Substitutions in a minibinder designed against a Streptomyces Imm50 family immunity protein

Target, the Imm50 family immunity protein: MPADIALALQPANPQQLTDLYGHFPRYDRLRIRSVNASPYGPTLTLRIDLPEFPAEPPEEWAAAECDTLQCHFQFQAVENLALSRWEPPAEARFNAWSVSRLATEVRVMGTGIALSFQTHPQFLIRHISACRAAADEPEHHHLSRLDTKLHGTSEPATTTETFYAR

Starting minibinder, 73 residues: GAALTARYDAARNEPTVRMTRPVPGSVDFQFEPATPERDTAVVGLLLDGLDEPVPIDVPPDGEVEIDPEELRR

A model of the two together, with the target as the first chain:
Amino acid sequence: MPADIALALQPANPQQLTDLYGHFPRYDRLRIRSVNASPYGPTLTLRIDLPEFPAEPPEEWAAAECDTLQCHFQFQAVENLALSRWEPPAEARFNAWSVSRLATEVRVMGTGIALSFQTHPQFLIRHISACRAAADEPEHHHLSRLDTKLHGTSEPATTTETFYAR
Amino acid sequence: GAALTARYDAARNEPTVRMTRPVPGSVDFQFEPATPERDTAVVGLLLDGLDEPVPIDVPPDGEVEIDPEELRR
């Protein structure tokens, strides 16, 4: 039986994705675009493509023919980080196990990635966007309505977190 | 002391980075396995404020200690 990742690792802020999908999407397999470590937490942030696009996307995303939902998973209180293979973009399986009430071991494994770390059991979802990944051109990201209200139509600054051009 | 260590398993052509202490600033990771023309692996660190990754050569079956704060100078 496949392990239920949600028993050990849960989003702290699931609502925006739940609203888009009508349920919280699967996150036990993802395509990973970048890996960023930061002292403020300390955090590990993964920019990822979710495995499925929402069935009833916002009209703007449908008009732009978006086929890919991307966001950041930001893990907190990160310890014992090891990255042993990294050839982005990388398809990967996520496995997670509770170590204690406040710590979860995460293993991210695929042909182009081998990543392990301990983290707080809850992660943050940030920077939700849509793009058309199947095109042969540079991706254009269409922000969520919440991010558009916070940032306008411009992409977030690249100085603090991993963003689309990496 | 160093916040990161990098190792290179030459038999698998597989570089590994481990974080031994929290990094002093934000870091994106980029890896280049060895090629027939270059027997080292390269661990690239894209640090805040830099436009290009800083390349760290890791010799076959070797280990390199990395202090990202010193790389910003």
């Amino acid at each position: 039986m496949p392990a239920d990742i949600a028993l050990a690792l849960q989003p702290a802020n699931p609502q925006q994705l739940t609203d888009l999908y009508g349920h919280f999407p699967r996150y036990d397999r993802l395509r990973i675009r970048s890996v960023n470590a930061s002292p403020y937490g300390p955090t590990l942030t993964l920019r990822i493509d979710l495995p499925e696009f929402p069935a009833e996307p916002p009209e703007e995303w449908a008009a732009a023919e978006c086929d890919t939902l991307q966001c950041h998973f930001q893990f907190q209180a990160v310890e014992n980080l090891a990255l042993s293979r990294w050839e982005p973009p990388a398809e990967a399986r996520f496995n997670a196990w509770s170590v204690s009430r406040l710590a979860t071991e995460v293993r991210v494994m695929g042909t182009g990635i081998a990543l392990s770390f301990q983290t707080h059991p809850q992660f943050l979802i940030r920077h939700i966007s849509a793009c058309r990944a199947a095109a042969d051109e540079p991706e254009h990201h269409h922000l969520s309505r919440l991010d558009t209200k916070l940032h306008g139509t411009s992409e977030p600054a690249t100085t603090t977190e991993t963003f689309y051009a990496r | 002391g160093a916040a990161l260590t990098a190792r290179y398993d030459a038999a698998r052509n597989e570089p590994t980075v481990r974080m031994t202490r929290p990094v002093p600033g934000s870091v994106d990771f980029q890896f280049e396995p060895a090629t027939p023309e270059r027997d080292t692996a390269v661990v690239g660190l894209l640090l805040d404020g830099l436009d290009e990754p800083v390349p760290i050569d890791v010799p076959p079956d070797g280990e390199v200690e990395i202090d990202p704060e010193e790389l910003r100078r």

The site centred on two target strands, Ser34 to Ser38 and Ala82 to Arg85, together with loop residues including Pro42, Leu81, Trp86 and Arg166. In the starting design, binder strand 2 paired through its backbone with target Leu81 and Leu83, and binder strand 3 paired with target Val35 and Ala37. The binder loop joining these strands also lay against the target.

All structures were computer models, and the effects on binding were predicted from them rather than measured. Each mutant was made from, and compared with, the best design up to that point, termed the baseline.

(1) V27I changed a residue in binder strand 3 whose backbone hydrogen-bonded to target Asn36 and Ala37. After this substitution, the binder was predicted to bind more tightly, and the mutant became the baseline. Ile27 made the same backbone bonds, so these did not explain the gain. Isoleucine retains the β-branching that suits a strand, and its extra carbon may have improved local packing.

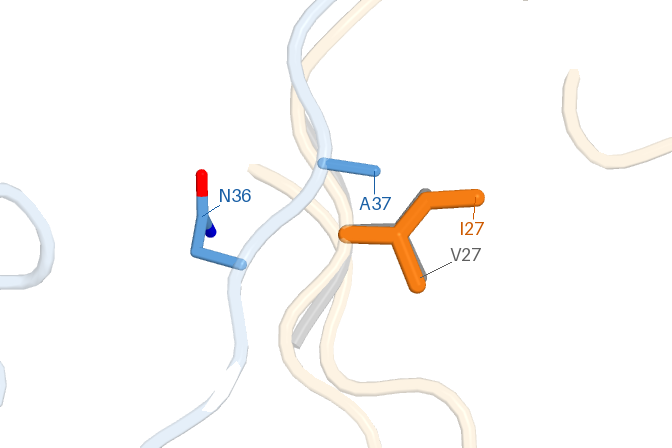
V27I beside target Asn36 and Ala37, with the old side chain in gray, the new one in orange and target residues in blue. These views use one predicted model apiece and draw its polar contacts as dashes; the discussion ignores those that don't recur across predictions.

(2) M19L replaced a methionine in binder strand 2 that rested against target Ala37 and Leu81 and paired with the Leu81 backbone. The M19L interface was predicted to bind far worse, and Met19 was kept. Leu19 retained both interactions with Leu81 but no longer reached Ala37. Despite some new packing elsewhere, binder Pro22 lost contact with target Pro39 and Pro42, and binder Phe29 lost its backbone bond to target Val35. The shorter, branched side chain may have seated poorly between the target strands.

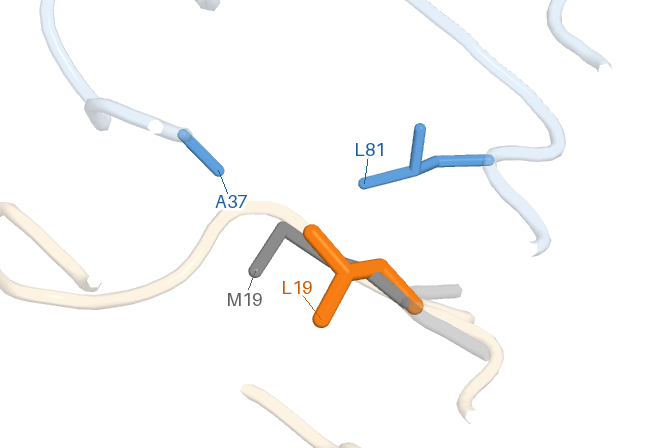
M19L with target Ala37 and Leu81.

(3) V17F altered the middle of binder strand 2, where valine formed a backbone hydrogen bond with target Leu83. The modelled interface was much less stable, and the mutant was discarded. The binder could not be placed reliably, leaving no contacts to interpret. One possibility is that the bulky ring disturbed the strand or the binder's own fold.

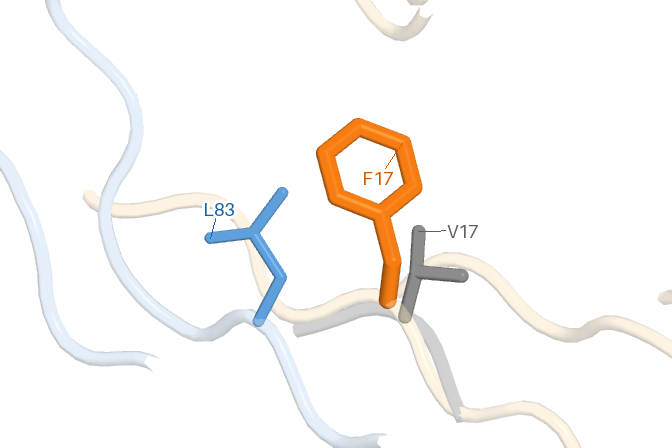
V17F with target Leu83.

(4) G25T added a side chain in the binder loop, where glycine only grazed target Ala37, Ser38 and Pro39. The binder bearing G25T was predicted to engage the target more tightly than the baseline did, and the substitution was carried forward with V27I. Thr25 itself made only marginal contact with Ala37 and Pro39. Binder Val23, however, settled against target Ala37 and Ser38, while binder Met19 left Ala37 and binder Pro22 left Pro39. Replacing the flexible glycine may have favored a better loop conformation.

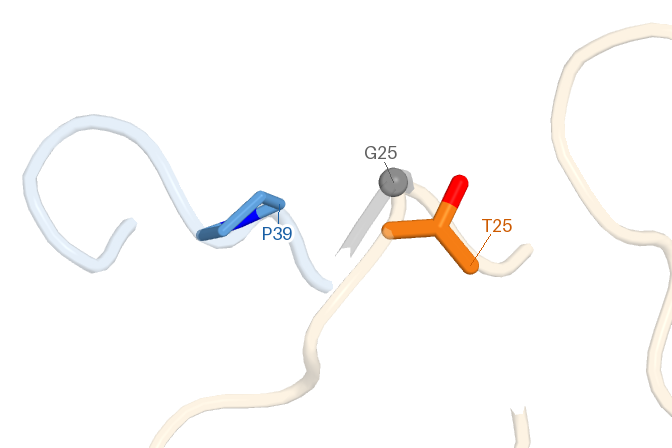
G25T with target Pro39.

(5) S26H replaced the binder loop serine that hydrogen-bonded to target Asn36. The computed interaction with the target suffered, and Ser26 was retained. His26 lay against target Ser38 and made no hydrogen bond to Asn36. The new contact apparently did not compensate for the loss of a small, well-placed polar group.

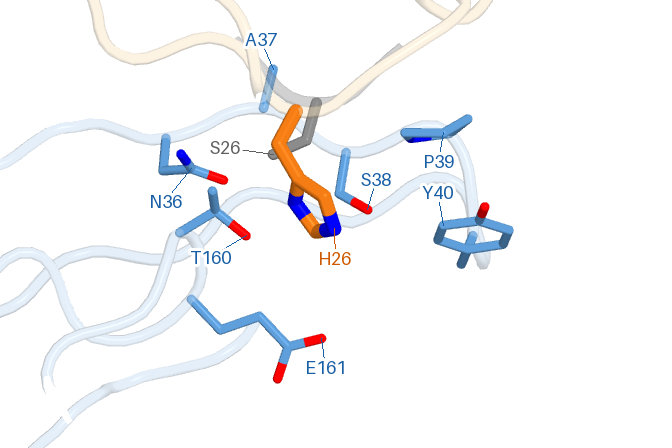
S26H with target Asn36 to Tyr40, Thr160 and Glu161.

(6) T25I exchanged the binder threonine that lightly touched target Ala37 and Pro39. After T25I, the binder was expected to bind about as before, and Thr25 stayed. Ile25 remained just as peripheral to the same residues. The threonine hydroxyl therefore seemed dispensable, consistent with either β-branched residue acting through the shape of the loop.

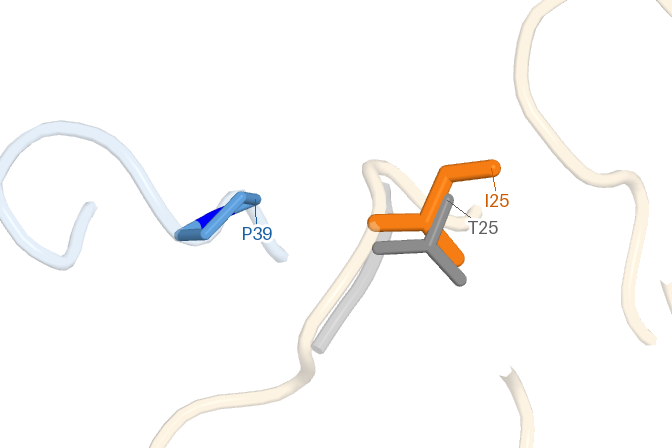
T25I with target Pro39.

(7) S26E put an acidic residue in place of binder Ser26, the hydrogen-bond partner of target Asn36. For this mutant, the interface was predicted to bind worse, and the baseline stood. Like histidine, glutamate rested on target Ser38 and gave up the bond to Asn36. The shared result from chemically different side chains suggested that both were too long to reproduce the serine's geometry.

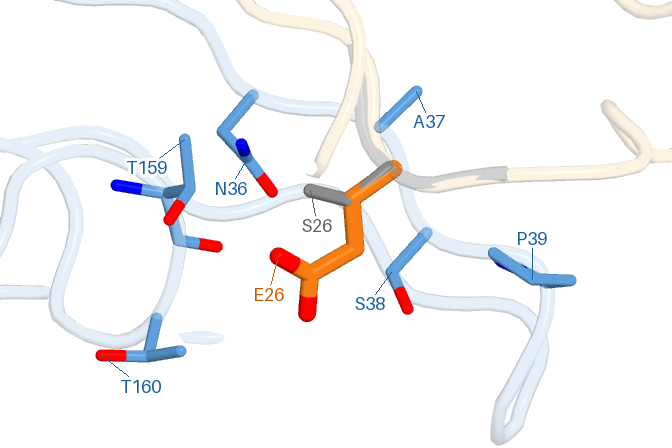
S26E with target Asn36 to Pro39, Thr159 and Thr160.

(8) F31I removed a ring in binder strand 3 that contacted target Leu83, Arg85 and Trp86. The modelled interface was about as stable as before, and Phe31 was kept. Ile31 still met Leu83 and Trp86, though not Arg85. Binder Phe29 gained contact with target Leu81, whereas binder Pro15 lost its backbone bond to target Arg85 and binder Thr16 its packing against target Ser84. A sizeable hydrophobic group appeared sufficient here, with or without a ring.

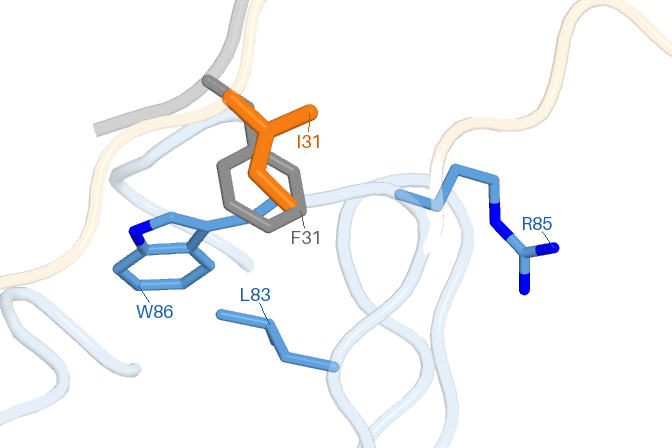
F31I with target Leu83, Arg85 and Trp86.

(9) D28P introduced proline into binder strand 3. Asp28 had bonded to target Asn36 and Arg166 in the starting design, but in the baseline it only brushed target Ser34, Val35, Asn36 and Phe163. The binder bearing D28P was predicted to engage the target far less tightly, and it was set aside. No dependable bound arrangement emerged. Proline lacks a backbone NH and restricts backbone angles, so it probably distorted the strand between binder Ile27 and Phe29, both of which paired with the target.

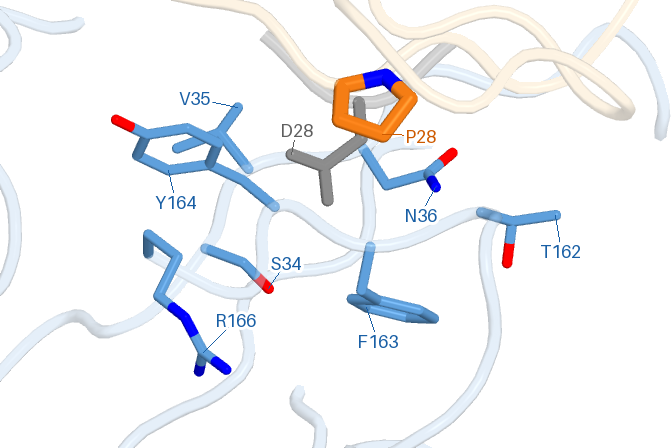
D28P with target Ser34 to Asn36, Thr162 to Tyr164 and Arg166.

(10) D28E lengthened the same lightly engaged binder aspartate while preserving its charge. The predicted interaction was essentially unaffected, and Asp28 remained. Glu28 formed a salt bridge with target Arg166, and binder Met19 and Phe29 gained contact with target Ala37 and Leu81, respectively. Meanwhile, binder Val23 came away from target Ala37 and Ser38, and binder Ile27 lost its backbone bond to target Asn36. These gains and losses may have cancelled.

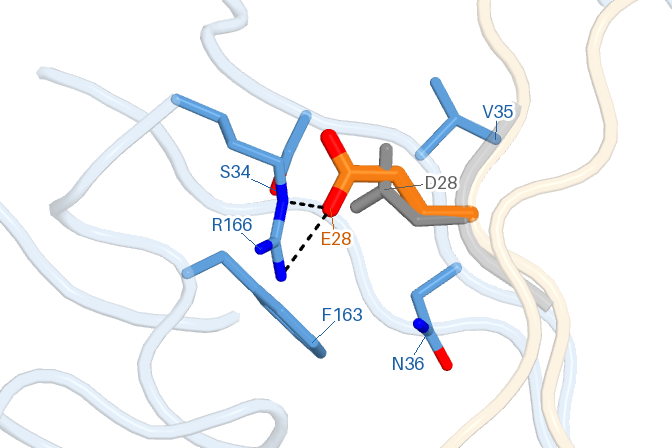
D28E with target Ser34 to Asn36, Phe163 and Arg166.

(11) F29S placed a small polar residue in binder strand 3. Phe29 had packed against target Val35, Ala37 and Leu83, with backbone hydrogen bonds to target Val35 and Trp86. After F29S, the binder was predicted to bind far more loosely, and the substitution was dropped. Ser29 kept only the bond to Trp86. Binder Met19 gained contact with Ala37, but binder Val23 lost its packing and binder Pro15 its bond to target Arg85. Removing the ring presumably left a hydrophobic patch spanning both target strands uncovered.

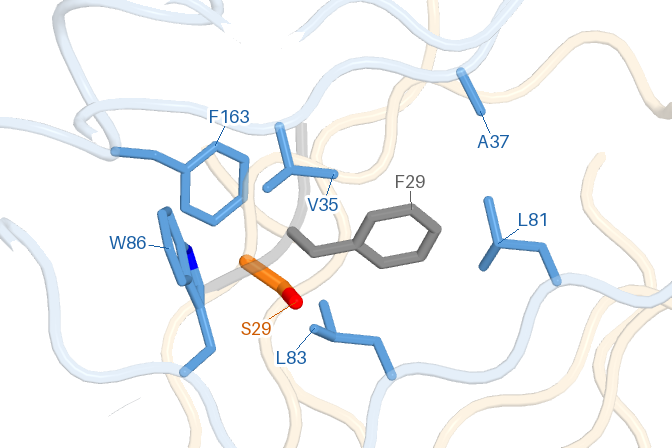
F29S with target Val35, Ala37, Leu81, Leu83, Trp86 and Phe163.

(12) M19F introduced a ring at binder Met19, which in this baseline contacted target Leu81 through packing and a backbone bond. The M19F interface was computed to bind far worse, and the baseline was unchanged. Phe19 kept those interactions and also reached target Ala37, but binder Phe29 lost contact with Ala37 and binder Pro22 with target Pro42. The ring may have adopted a position that displaced its neighbours.

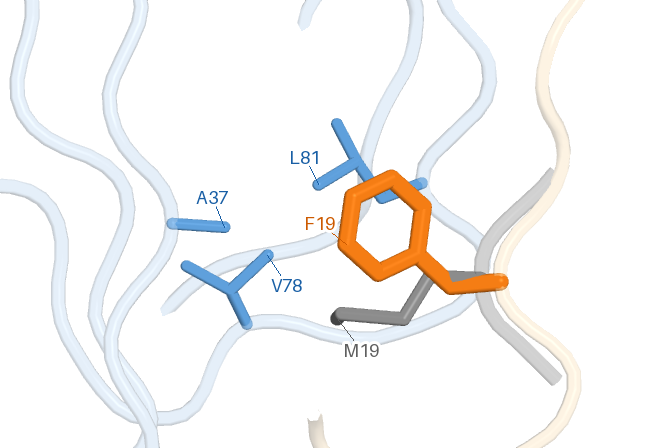
M19F with target Ala37, Val78 and Leu81.

(13) M19Y replaced the same binder methionine, adjoining target Leu81, with tyrosine. The interface was predicted to be about as stable as before, and Met19 stayed. Tyr19 preserved the backbone bond and lay against target Val78 and Leu81, with no contacts lost elsewhere. Bulk alone thus could not explain the phenylalanine result. Tyrosine may have been tolerated because it leaned toward Val78 and spared the contact between binder Pro22 and target Pro42, which both leucine and phenylalanine had lost.

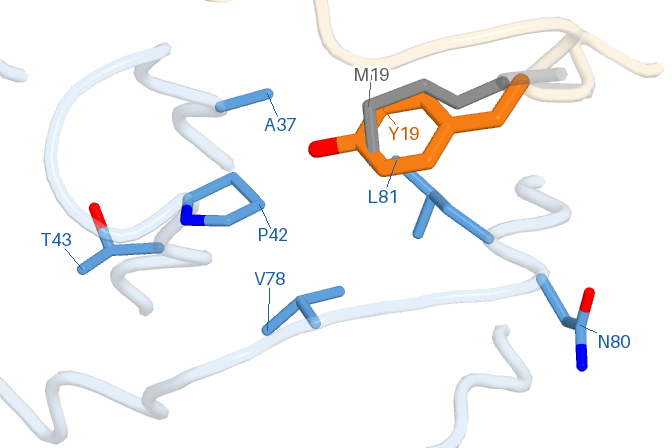
M19Y with target Ala37, Pro42, Thr43, Val78, Asn80 and Leu81.

(14) F29Y added a hydroxyl to the binder ring that covered target Val35, Ala37 and Leu83. The binder bearing F29Y was expected to engage the target much less tightly than the baseline did, and Phe29 was retained. Tyr29 kept its backbone bonds but packed only against Leu83, and binder Val23 withdrew from target Ala37 and Ser38. The nonpolar patch probably offered neither room nor a partner for the hydroxyl. Together with F29S, this suggested a need for both close fit and hydrophobicity.

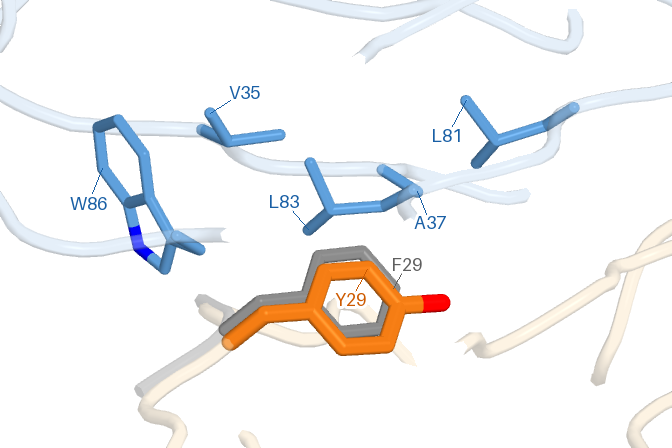
F29Y with target Val35, Ala37, Leu81, Leu83 and Trp86.

(15) E14Q neutralized a glutamate in binder strand 2 that touched target Ser84 and formed a salt bridge with target Arg85. The modelled interaction was little affected, and Glu14 was kept. Gln14 packed against both residues and hydrogen-bonded to Arg85. A neutral polar contact seemed able to stand in for the charge pair.

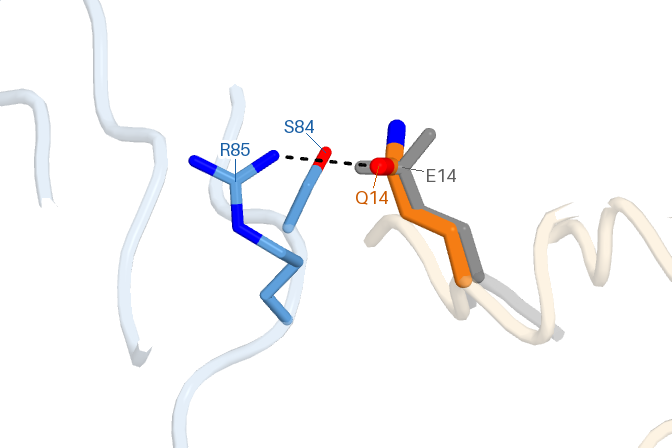
E14Q with target Ser84 and Arg85.

(16) D28R reversed the charge of binder Asp28, which skimmed target Ser34 to Asn36 and Phe163. After D28R, the binder was predicted to bind much more loosely, and the mutant was discarded. Arg28 formed a salt bridge with target Glu161, and the binder shifted on the site. Binder Phe29 lost its backbone bond and packing with target Val35, and binder Pro15 lost its bond to target Arg85. Attraction to Glu161, perhaps with repulsion from target Arg166, may have pulled the strands out of alignment.

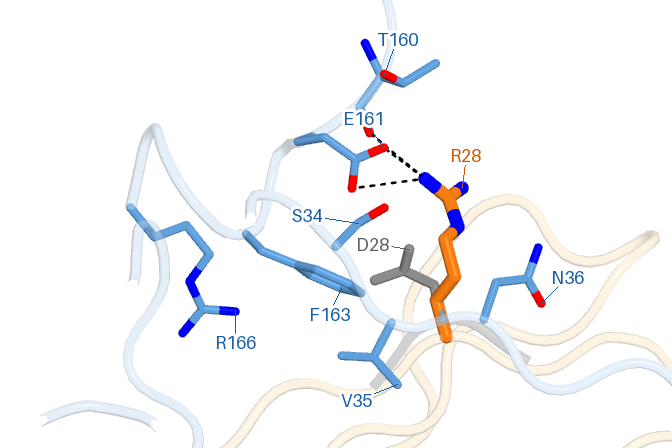
D28R with target Ser34 to Asn36, Thr160, Glu161, Phe163 and Arg166.

(17) I27L moved the side-chain branch of binder Ile27, whose backbone bonded to target Asn36 and Ala37. For this mutant, the interface was predicted to bind worse, and Ile27 was retained. Leu27 made the same bonds. Binder Asp28 gained a hydrogen bond to Asn36 and binder Phe29 a contact with target Leu81, while binder Pro15 lost its bond to target Arg85. These mixed changes gave no clear explanation, although leucine lacks the β-branching of valine and isoleucine and may have supported the strand less well.

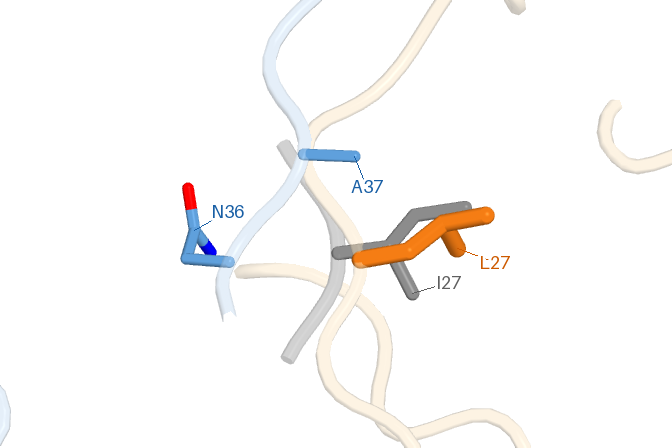
I27L with target Asn36 and Ala37.

The best design overall carried V27I and G25T. It was predicted to bind far better than the starting design, and its interface was modelled with confidence.

Final minibinder: GAALTARYDAARNEPTVRMTRPVPTSIDFQFEPATPERDTAVVGLLLDGLDEPVPIDVPPDGEVEIDPEELRR

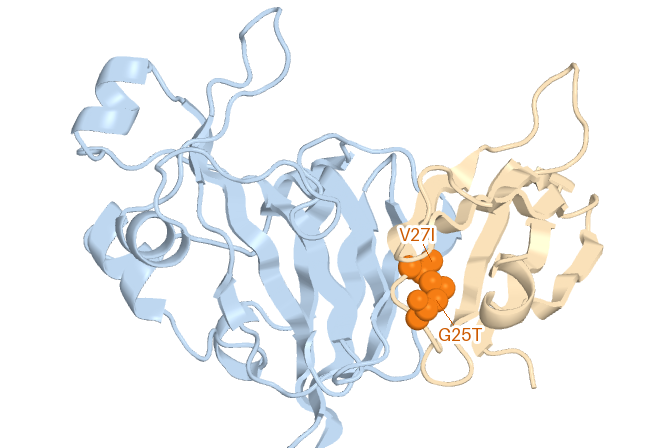
The whole final complex, with the target in pale blue, the binder in pale orange and the substituted side chains, Thr25 and Ile27, as orange spheres.

Taken together, the predictions favored a binder that paired through its backbone with both target strands: binder positions 15, 17 and 19 with target Arg85, Leu83 and Leu81, and binder positions 27 and 29 with target Ala37 and Val35. Among binder side chains, they favored phenylalanine at 29 over the hydrophobic patch, isoleucine at 27, a small hydrogen-bonding serine at 26 for target Asn36, and threonine or isoleucine rather than glycine at 25. Position 19 accepted methionine or tyrosine against target Leu81. There was also latitude for phenylalanine or isoleucine at 31, glutamate or glutamine at 14, and either acidic residue at 28.

The predictions disfavored serine or tyrosine at binder position 29, leucine or phenylalanine at 19, phenylalanine at 17, histidine or glutamate at 26, leucine at 27, and proline or arginine at 28. New salt bridges brought no predicted benefit when they came with a loss of backbone hydrogen bonds and neighbouring packing.